Interviewer: What chemical problem does this site pose?

Designer: The target, a winged helix-turn-helix domain-containing protein from Bacteroidales, ends in three aromatic residues, with charged side chains nearby. A binder has to shelter those rings from water while finding partners for the polar groups it buries with them.

Interviewer: The target sequence is: MESKLIGIIGENAGVVWRFLNASSSEKFSFEQLKKGTKLKNDELYAAIGWLARENKIQIEENGSKASYSAIEFYF

The starting antibody Fv is: VH: EVKLEESGGGLVQPGRSMKLSCVASGFDFSSSYMNWVRQSPEKGLEWIAQILPYSQAGETYYSDSVKGRFTISRDDSKSSVYLQMKNLRSEDMGIYYCTWVNDDDINWGQGTSVTVSS VL: DVVMTQTPLSLPVSLGDQASISCRSSQSVVNSNGDNWVHWYLQKPGQSPKLLIHRVSNRASGVPDRFSGSGSGTDFTLKISRVEAEDLGVYFCSQGLKIPVTFGGGTKLELK

Co-folded model of the target and the binder:
């Protein structure tokens, strides 16, 4: 039996994914994502983890900070 | 001259498996981005999967329609890319093309036909 | 998914006519460098698709200059200044920036 939490994390991942893909190649900090998606810290971390596992988010690390963006596919 | 030659298609029953192959020549295969694209009368052209070079971790991407059922893989020593298709459905039938994408071109093979029928 | 909508579905012409084919994307497909990632292909009868134009306006190697592409935002156009018999077939557009890669439904260029 699947946990309802798994479903919620997947839905939140969709919210983050749509936010990232609505803008052309803009990079966002964690706080900017939180503001733009209106997700709480734990919800946003879980959603980012879901997207990262599926290779649907680009994460760049600059020292102690990370930026997040949509994957640019080149077909 | 770039050449891509697909093989392995044919008739298959629903629920069964099939593995497609594509042998490439005329370019540096080990640095290549390789794809599978299928074509059917009902859905037209449909991108299926991509595999990146091993120098970029060999990452794979799939369309949602095949995720969990199809696996793209490569063997650089044979200049080959593969598509393992499991649990085939009637909507999977079509012509499957292997493609090589570079900065200035997208090269297509001649395709291999997959028919899913009882 | 980015939907690529082509019009018309069928384009009957006489040889020597100018032809124009439209492709509209449901959302922007501009990459981080400002390039629109829209391509055009021709599939002649019995053949696989072949690239004509990449990134809106760049002709692939060996493509005659009677083919031109233009557009920005979400509206893209392929033009053929003087249709020749070898140009007949089905034209597709695509976007290749956002997963999944998506294609237009095709435009059949055929003789009247």

How do they meet?

Designer: Every structure and binding outcome here is a computed prediction, with nothing measured. I number each chain sequentially, with H: for heavy, L: for light and no prefix for the target.

The target's Phe75 sits between the antibody chains, against H:Asn35, H:Val37, H:Val101, H:Ile106, L:Val101 and L:Phe103, while L:Trp37 and L:His39 hydrogen-bond to its backbone. Tyr74 rests on L:Asn31 and L:Trp37, and Phe73 on H:Trp47, H:Gln50 and H:Tyr61. Each candidate is compared with the parent, meaning the best design so far.

Interviewer: What comes of swapping H:Tyr33 to Glu?

Designer: The predicted effect is neutral. Neither side chain makes a lasting contact from this CDR-H1 position, so trading a ring for a charge apparently matters little in this pose. The parent stays.

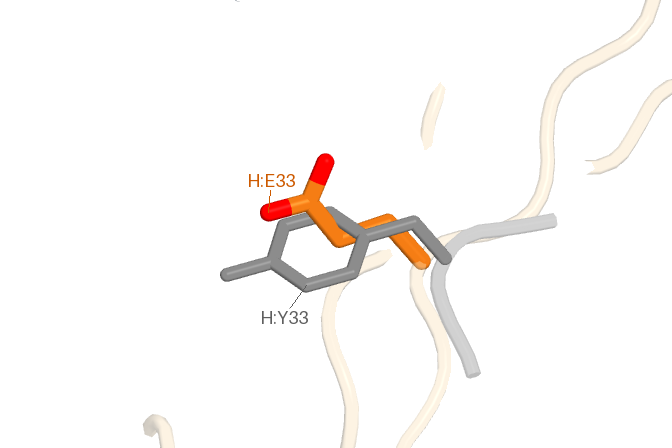
H:Tyr33 to Glu, with the old side chain gray and the new one orange; target residues, blue in close-ups, are too distant to appear. The close-ups each come from a single predicted structure, whose polar contacts are dashed; the text counts only contacts that most of the models share.

Interviewer: And L:Gly96 to Ser?

Designer: That has a negative predicted effect. The glycine, in CDR-L3, forms backbone hydrogen bonds with the target's Tyr74 and Phe75. Serine yields no reliable pose, so I can only infer that a side chain interferes with this close approach.

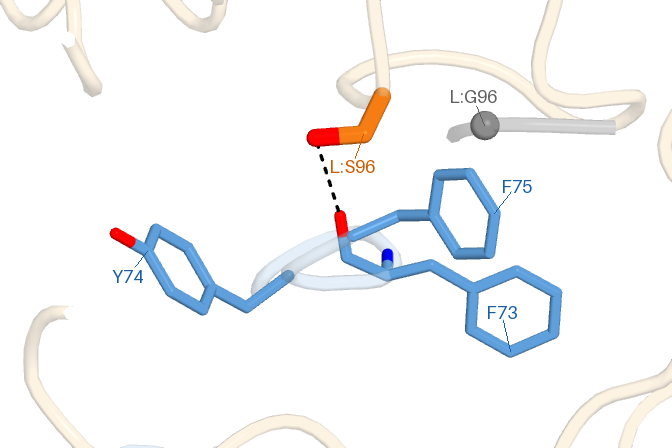
L:Gly96 to Ser, beside the target's Phe73, Tyr74 and Phe75.

Interviewer: What about H:Tyr54 to Phe?

Designer: The predicted effect is negligible, and the parent stands. Neither ring holds on to the target from this spot in CDR-H2. Elsewhere, H:Asp64 and H:Lys67 gain salt bridges to Lys56 and Glu54, and L:Ser28 loses its hydrogen bond to Ser24, with no net advantage.

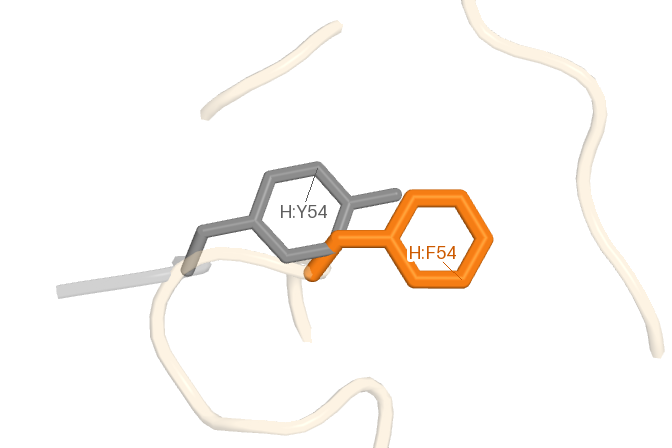
H:Tyr54 to Phe, with no target residue near enough to draw.

Interviewer: How does L:Gln27 to Asp fare?

Designer: It is neutral in the prediction, so it is not kept. Both residues only graze the target's Asn21 from CDR-L1, and the shorter, charged one finds no new partner.

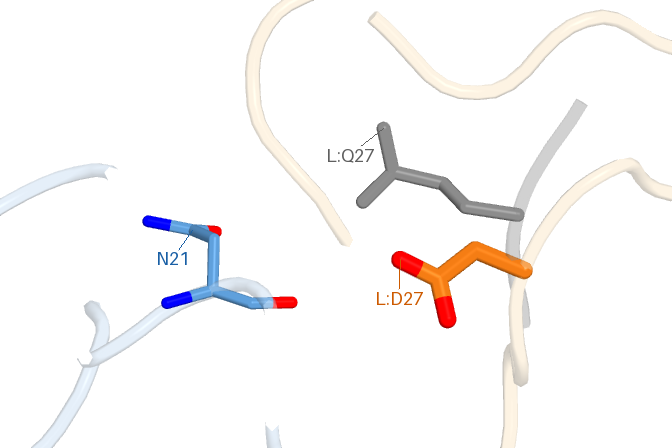
L:Gln27 to Asp, near the target's Asn21.

Interviewer: What happens with H:Pro53 to Ala?

Designer: The predicted effect is strongly positive, and this candidate becomes the parent. The proline has no stable contact and the alanine merely brushes the target's Lys56, but the whole pose shifts. H:Ser31 now packs against Glu54 and makes a backbone hydrogen bond to Lys56. Phe73 leaves H:Trp47, H:Gln50 and H:Tyr61 for H:Tyr33.

In this arrangement, CDR-H2 lies along the target helix bearing Gly10 and Gly14. Proline restricts the backbone and has no amide hydrogen, so removing it may let the loop fit that surface. The gain seems to come from repositioning more than from the alanine's own contact.

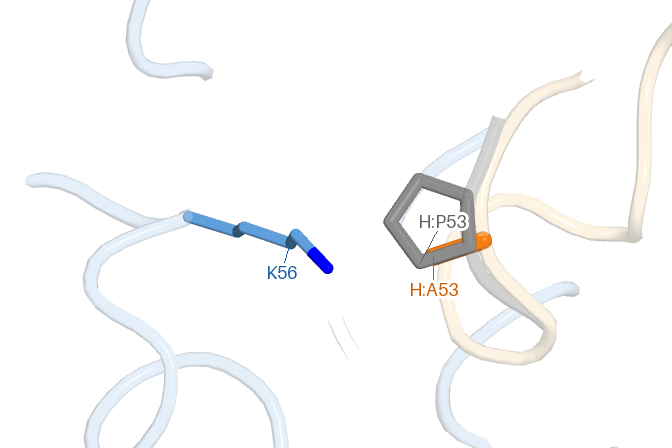
H:Pro53 to Ala near the target's Lys56, with the old binder laid onto the new pose.

Interviewer: On that parent, what does H:Tyr54 to Gly do?

Designer: Its predicted effect is strongly negative. The tyrosine now packs against the target's Gly10, Glu11 and Trp50 and hydrogen-bonds to the backbone of Gly7. A helix glycine leaves room for a ring to lie close, and this swap removes that ring while probably loosening the loop. No dependable pose emerges.

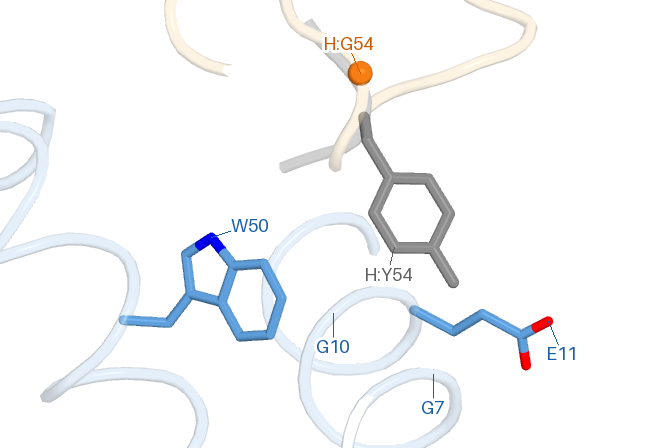
H:Tyr54 to Gly, laid onto the parent's pose, with the target's Gly7, Gly10, Glu11 and Trp50.

Interviewer: And H:Glu59 to Tyr?

Designer: Here the predicted effect is negative. The CDR-H2 glutamate forms a salt bridge with the target's Arg18, whereas tyrosine packs against Glu54 and Asn55 in a shifted pose. H:Trp47 and H:Gln50 regain Phe73, but H:Tyr33 loses it and H:Ser31 loses both its contacts. I infer that the charge pair helps hold the parent's orientation.

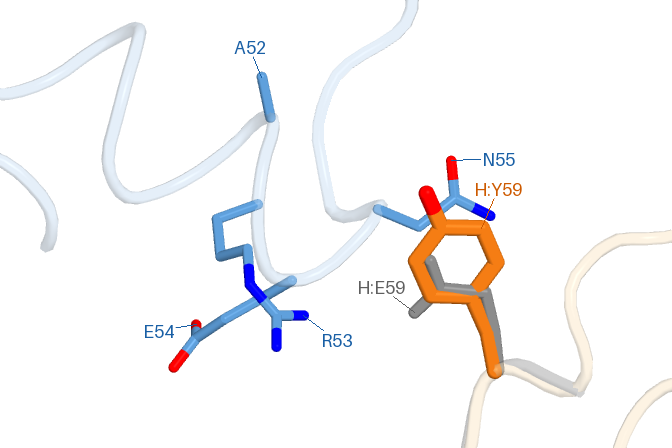
H:Glu59 to Tyr, with the old binder laid onto the new pose, near the target's Ala52, Arg53, Glu54 and Asn55.

Interviewer: What does H:Tyr33 to Glu do on the current parent?

Designer: This time the predicted effect is positive, and the candidate becomes the new parent. The tyrosine packs against the target's Phe73 and Tyr74 and hydrogen-bonds to the Tyr74 backbone. Glutamate keeps only the Phe73 packing, so the contacts do not explain the gain. Still, a swap that makes no difference in one pose can matter in another.

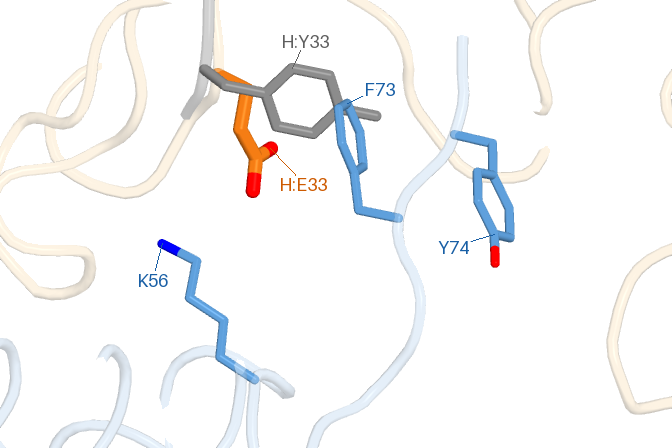
H:Tyr33 to Glu, with the target's Lys56, Phe73 and Tyr74.

Interviewer: How about H:Gln56 to Tyr?

Designer: The prediction shows a large negative effect. Glutamine in CDR-H2 lies against the target's Trp17 and Lys56, and the tyrosine candidate has no trustworthy pose. A broad, rigid ring may not fit where a slender, flexible side chain does.

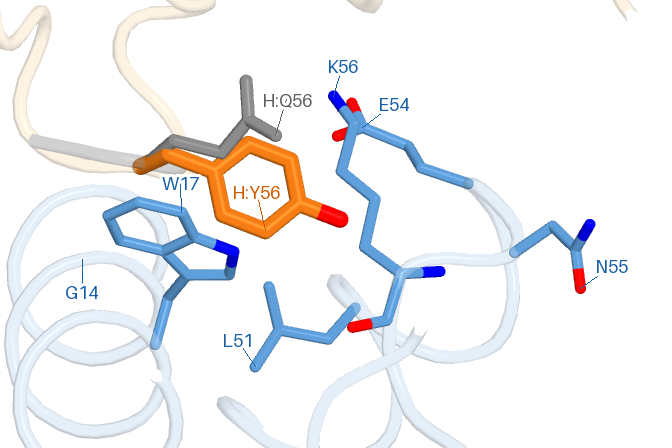
H:Gln56 to Tyr, laid onto the parent's pose, amid the target's Gly14, Trp17, Leu51, Glu54, Asn55 and Lys56.

Interviewer: What is the outcome for L:Gly96 to Trp?

Designer: A negative predicted effect. In this parent, glycine only lightly touches the target's Tyr74 and Phe75. Tryptophan packs against Phe75 and forms a backbone hydrogen bond with it, and H:Gln50 and L:Ile99 also pick up that ring. However, H:Asn35, H:Val37 and H:Ile106 all lose it. The new side chain seems to displace Phe75 from its seat between the chains.

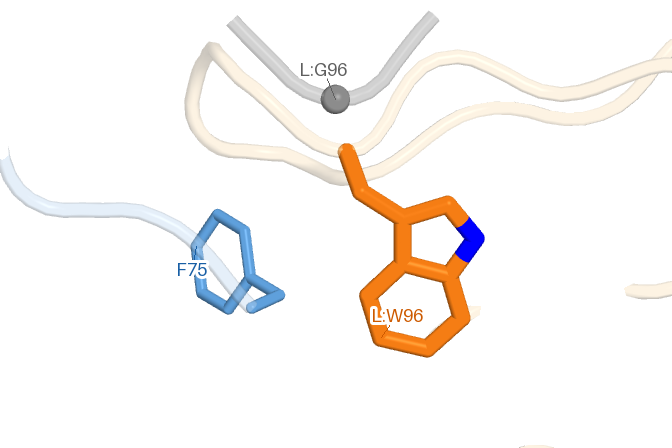
L:Gly96 to Trp, beside the target's Phe75.

Interviewer: And L:Val101 to Ile?

Designer: The predicted effect is essentially nil, so valine stays. Both branched hydrocarbons pack against the target's Phe75 from CDR-L3, though with isoleucine H:Val37 loses touch with the ring. The pocket appears to tolerate the extra carbon without benefiting.

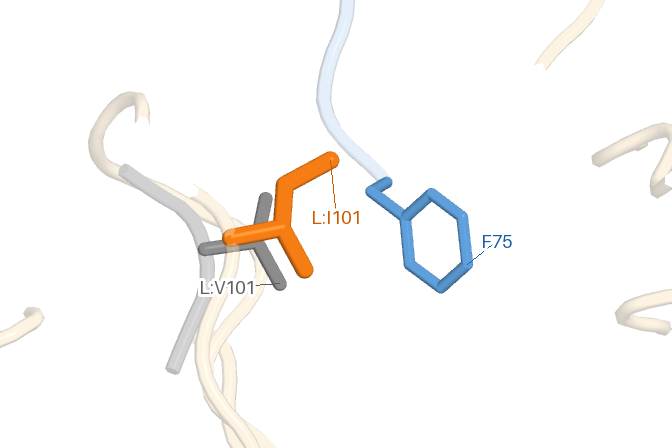
L:Val101 to Ile, against the target's Phe75.

Interviewer: Where does H:Ser55 to Asn land?

Designer: Its predicted effect is sharply negative. This CDR-H2 serine makes a backbone hydrogen bond with the target's Gly14, packs against Trp50, and hydrogen-bonds to Glu54 and Lys56. Asparagine gives no convincing pose. It is polar too, but its larger amide probably cannot satisfy the same partners in the same space.

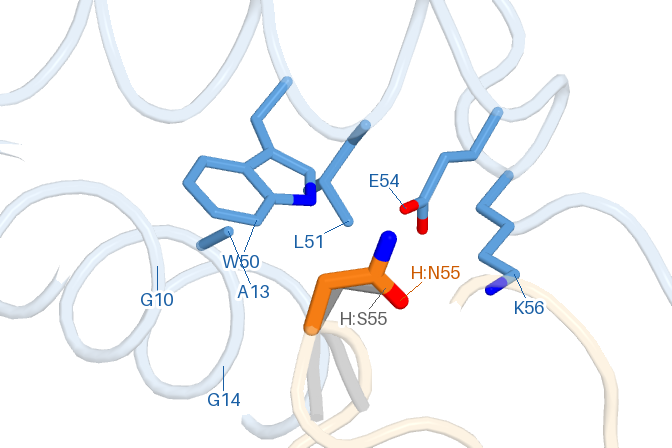
H:Ser55 to Asn, laid onto the parent's pose, among the target's Gly10, Ala13, Gly14, Trp50, Leu51, Glu54 and Lys56.

Interviewer: What about H:Ser32 to Asp?

Designer: The swap has a negative predicted effect. Serine makes no persistent contact from this CDR-H1 position, and aspartate just skims the target's Lys56 without forming a salt bridge. Meanwhile L:Asn31 loses its packing on Tyr74. The cause is unclear, but an opposite charge nearby is no guarantee of a gain.

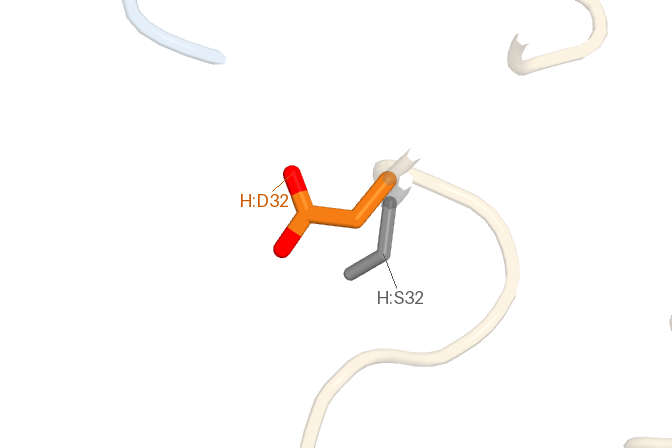
H:Ser32 to Asp, with no target residue within drawing range.

Interviewer: What follows from L:Gly96 to Ala?

Designer: The predicted effect comes out negative. Alanine turns glycine's light touch into packing and a backbone hydrogen bond with the target's Phe75. Yet H:Ile106 loses that ring, L:Trp37 loses its bond to the Phe75 backbone, and H:Glu33 loses Phe73. Serine, tryptophan and alanine all trail glycine, suggesting that even a methyl group disturbs how the target's tail settles.

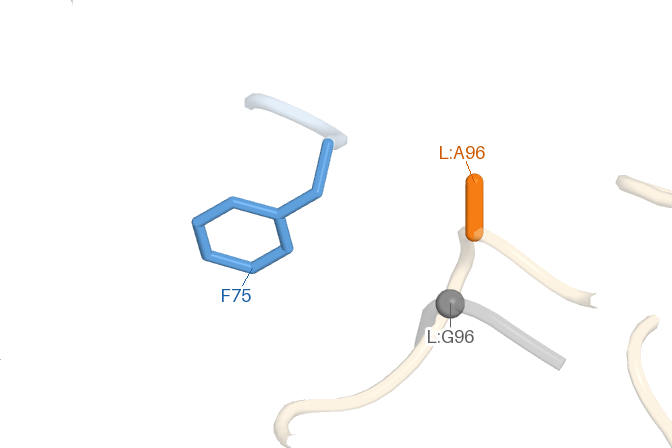
L:Gly96 to Ala, next to the target's Phe75.

Interviewer: How does L:Asn31 to Arg compare?

Designer: Its predicted effect is neutral, leaving the parent in place. Either side chain packs against the target's Tyr74 from CDR-L1. Arginine gains no salt bridge with nearby Glu72, and L:Ser32 loses its hydrogen bond to that glutamate.

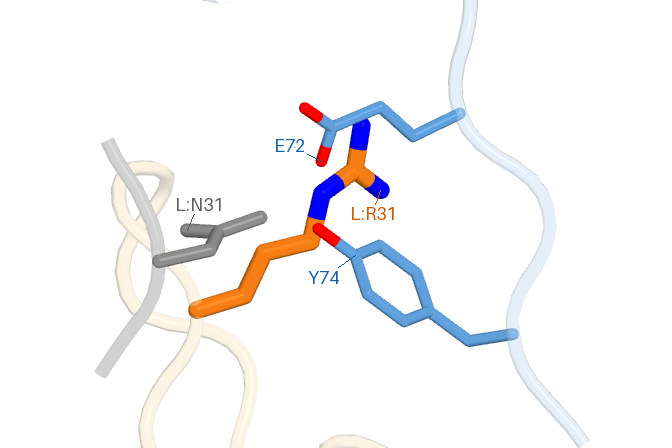
L:Asn31 to Arg, with the target's Glu72 and Tyr74.

Interviewer: And H:Tyr54 to Val?

Designer: The effect is predicted to be negative. Valine only grazes the target's Gly10 and Gly14, giving up tyrosine's broad packing and its bond to Gly7. H:Gln50 gains Phe73, but H:Ser55 loses its backbone bond with Gly14 and L:Ser32 its bond to Glu72. Together with the glycine result, this suggests that the position needs reach and a broad face in this pose.

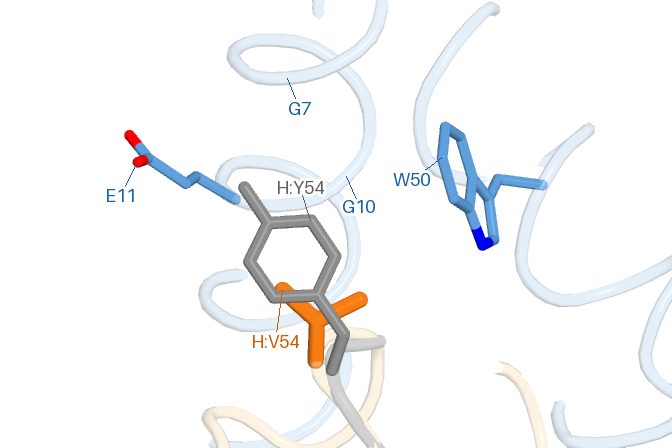
H:Tyr54 to Val, with the target's Gly7, Gly10, Glu11 and Trp50.

Interviewer: Which design is best overall?

Designer: The one carrying H:Pro53 to Ala and H:Tyr33 to Glu. Its modeled interface is confident, and its predicted binding is far better than that of the start.

Its sequence is: VH: EVKLEESGGGLVQPGRSMKLSCVASGFDFSSSEMNWVRQSPEKGLEWIAQILAYSQAGETYYSDSVKGRFTISRDDSKSSVYLQMKNLRSEDMGIYYCTWVNDDDINWGQGTSVTVSS VL: DVVMTQTPLSLPVSLGDQASISCRSSQSVVNSNGDNWVHWYLQKPGQSPKLLIHRVSNRASGVPDRFSGSGSGTDFTLKISRVEAEDLGVYFCSQGLKIPVTFGGGTKLELK

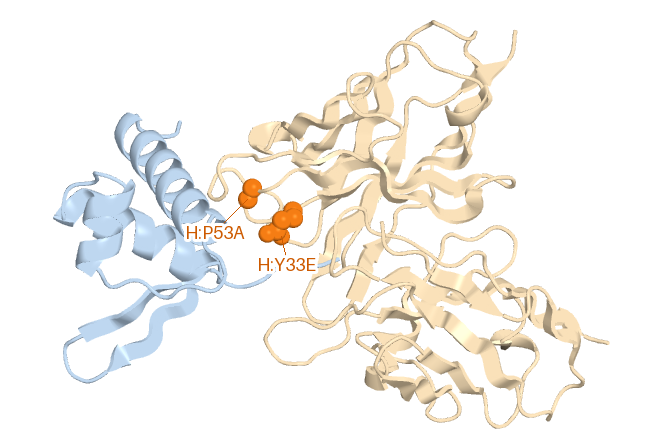
The whole final complex, with the target pale blue, the binder pale orange and the side chains that differ from the start as orange spheres.

Interviewer: So what does this target want from a binder?

Designer: The predictions favor holding two surfaces at once. The target's Phe75 wants a largely hydrophobic pocket, lined by H:Val37, H:Val101, H:Ile106, L:Val101 and L:Phe103, with L:Trp37 and L:His39 bonding to its backbone and glycine at L:96 leaving room. L:Trp37 also supports Tyr74, and beside Phe73, glutamate is preferred to tyrosine at H:33.

On the helical surface, they favor alanine over proline at H:53, tyrosine at H:54 lying over Gly10, a small hydrogen-bonding serine at H:55, a slender glutamine at H:56 against Trp17, and glutamate at H:59 paired with Arg18. Phenylalanine at H:54 remains untested in this pose.

They disfavor trimming the H:54 ring to valine or glycine, adding bulk at H:55, H:56 or L:96, giving up the Arg18 salt bridge, and placing aspartate at H:32.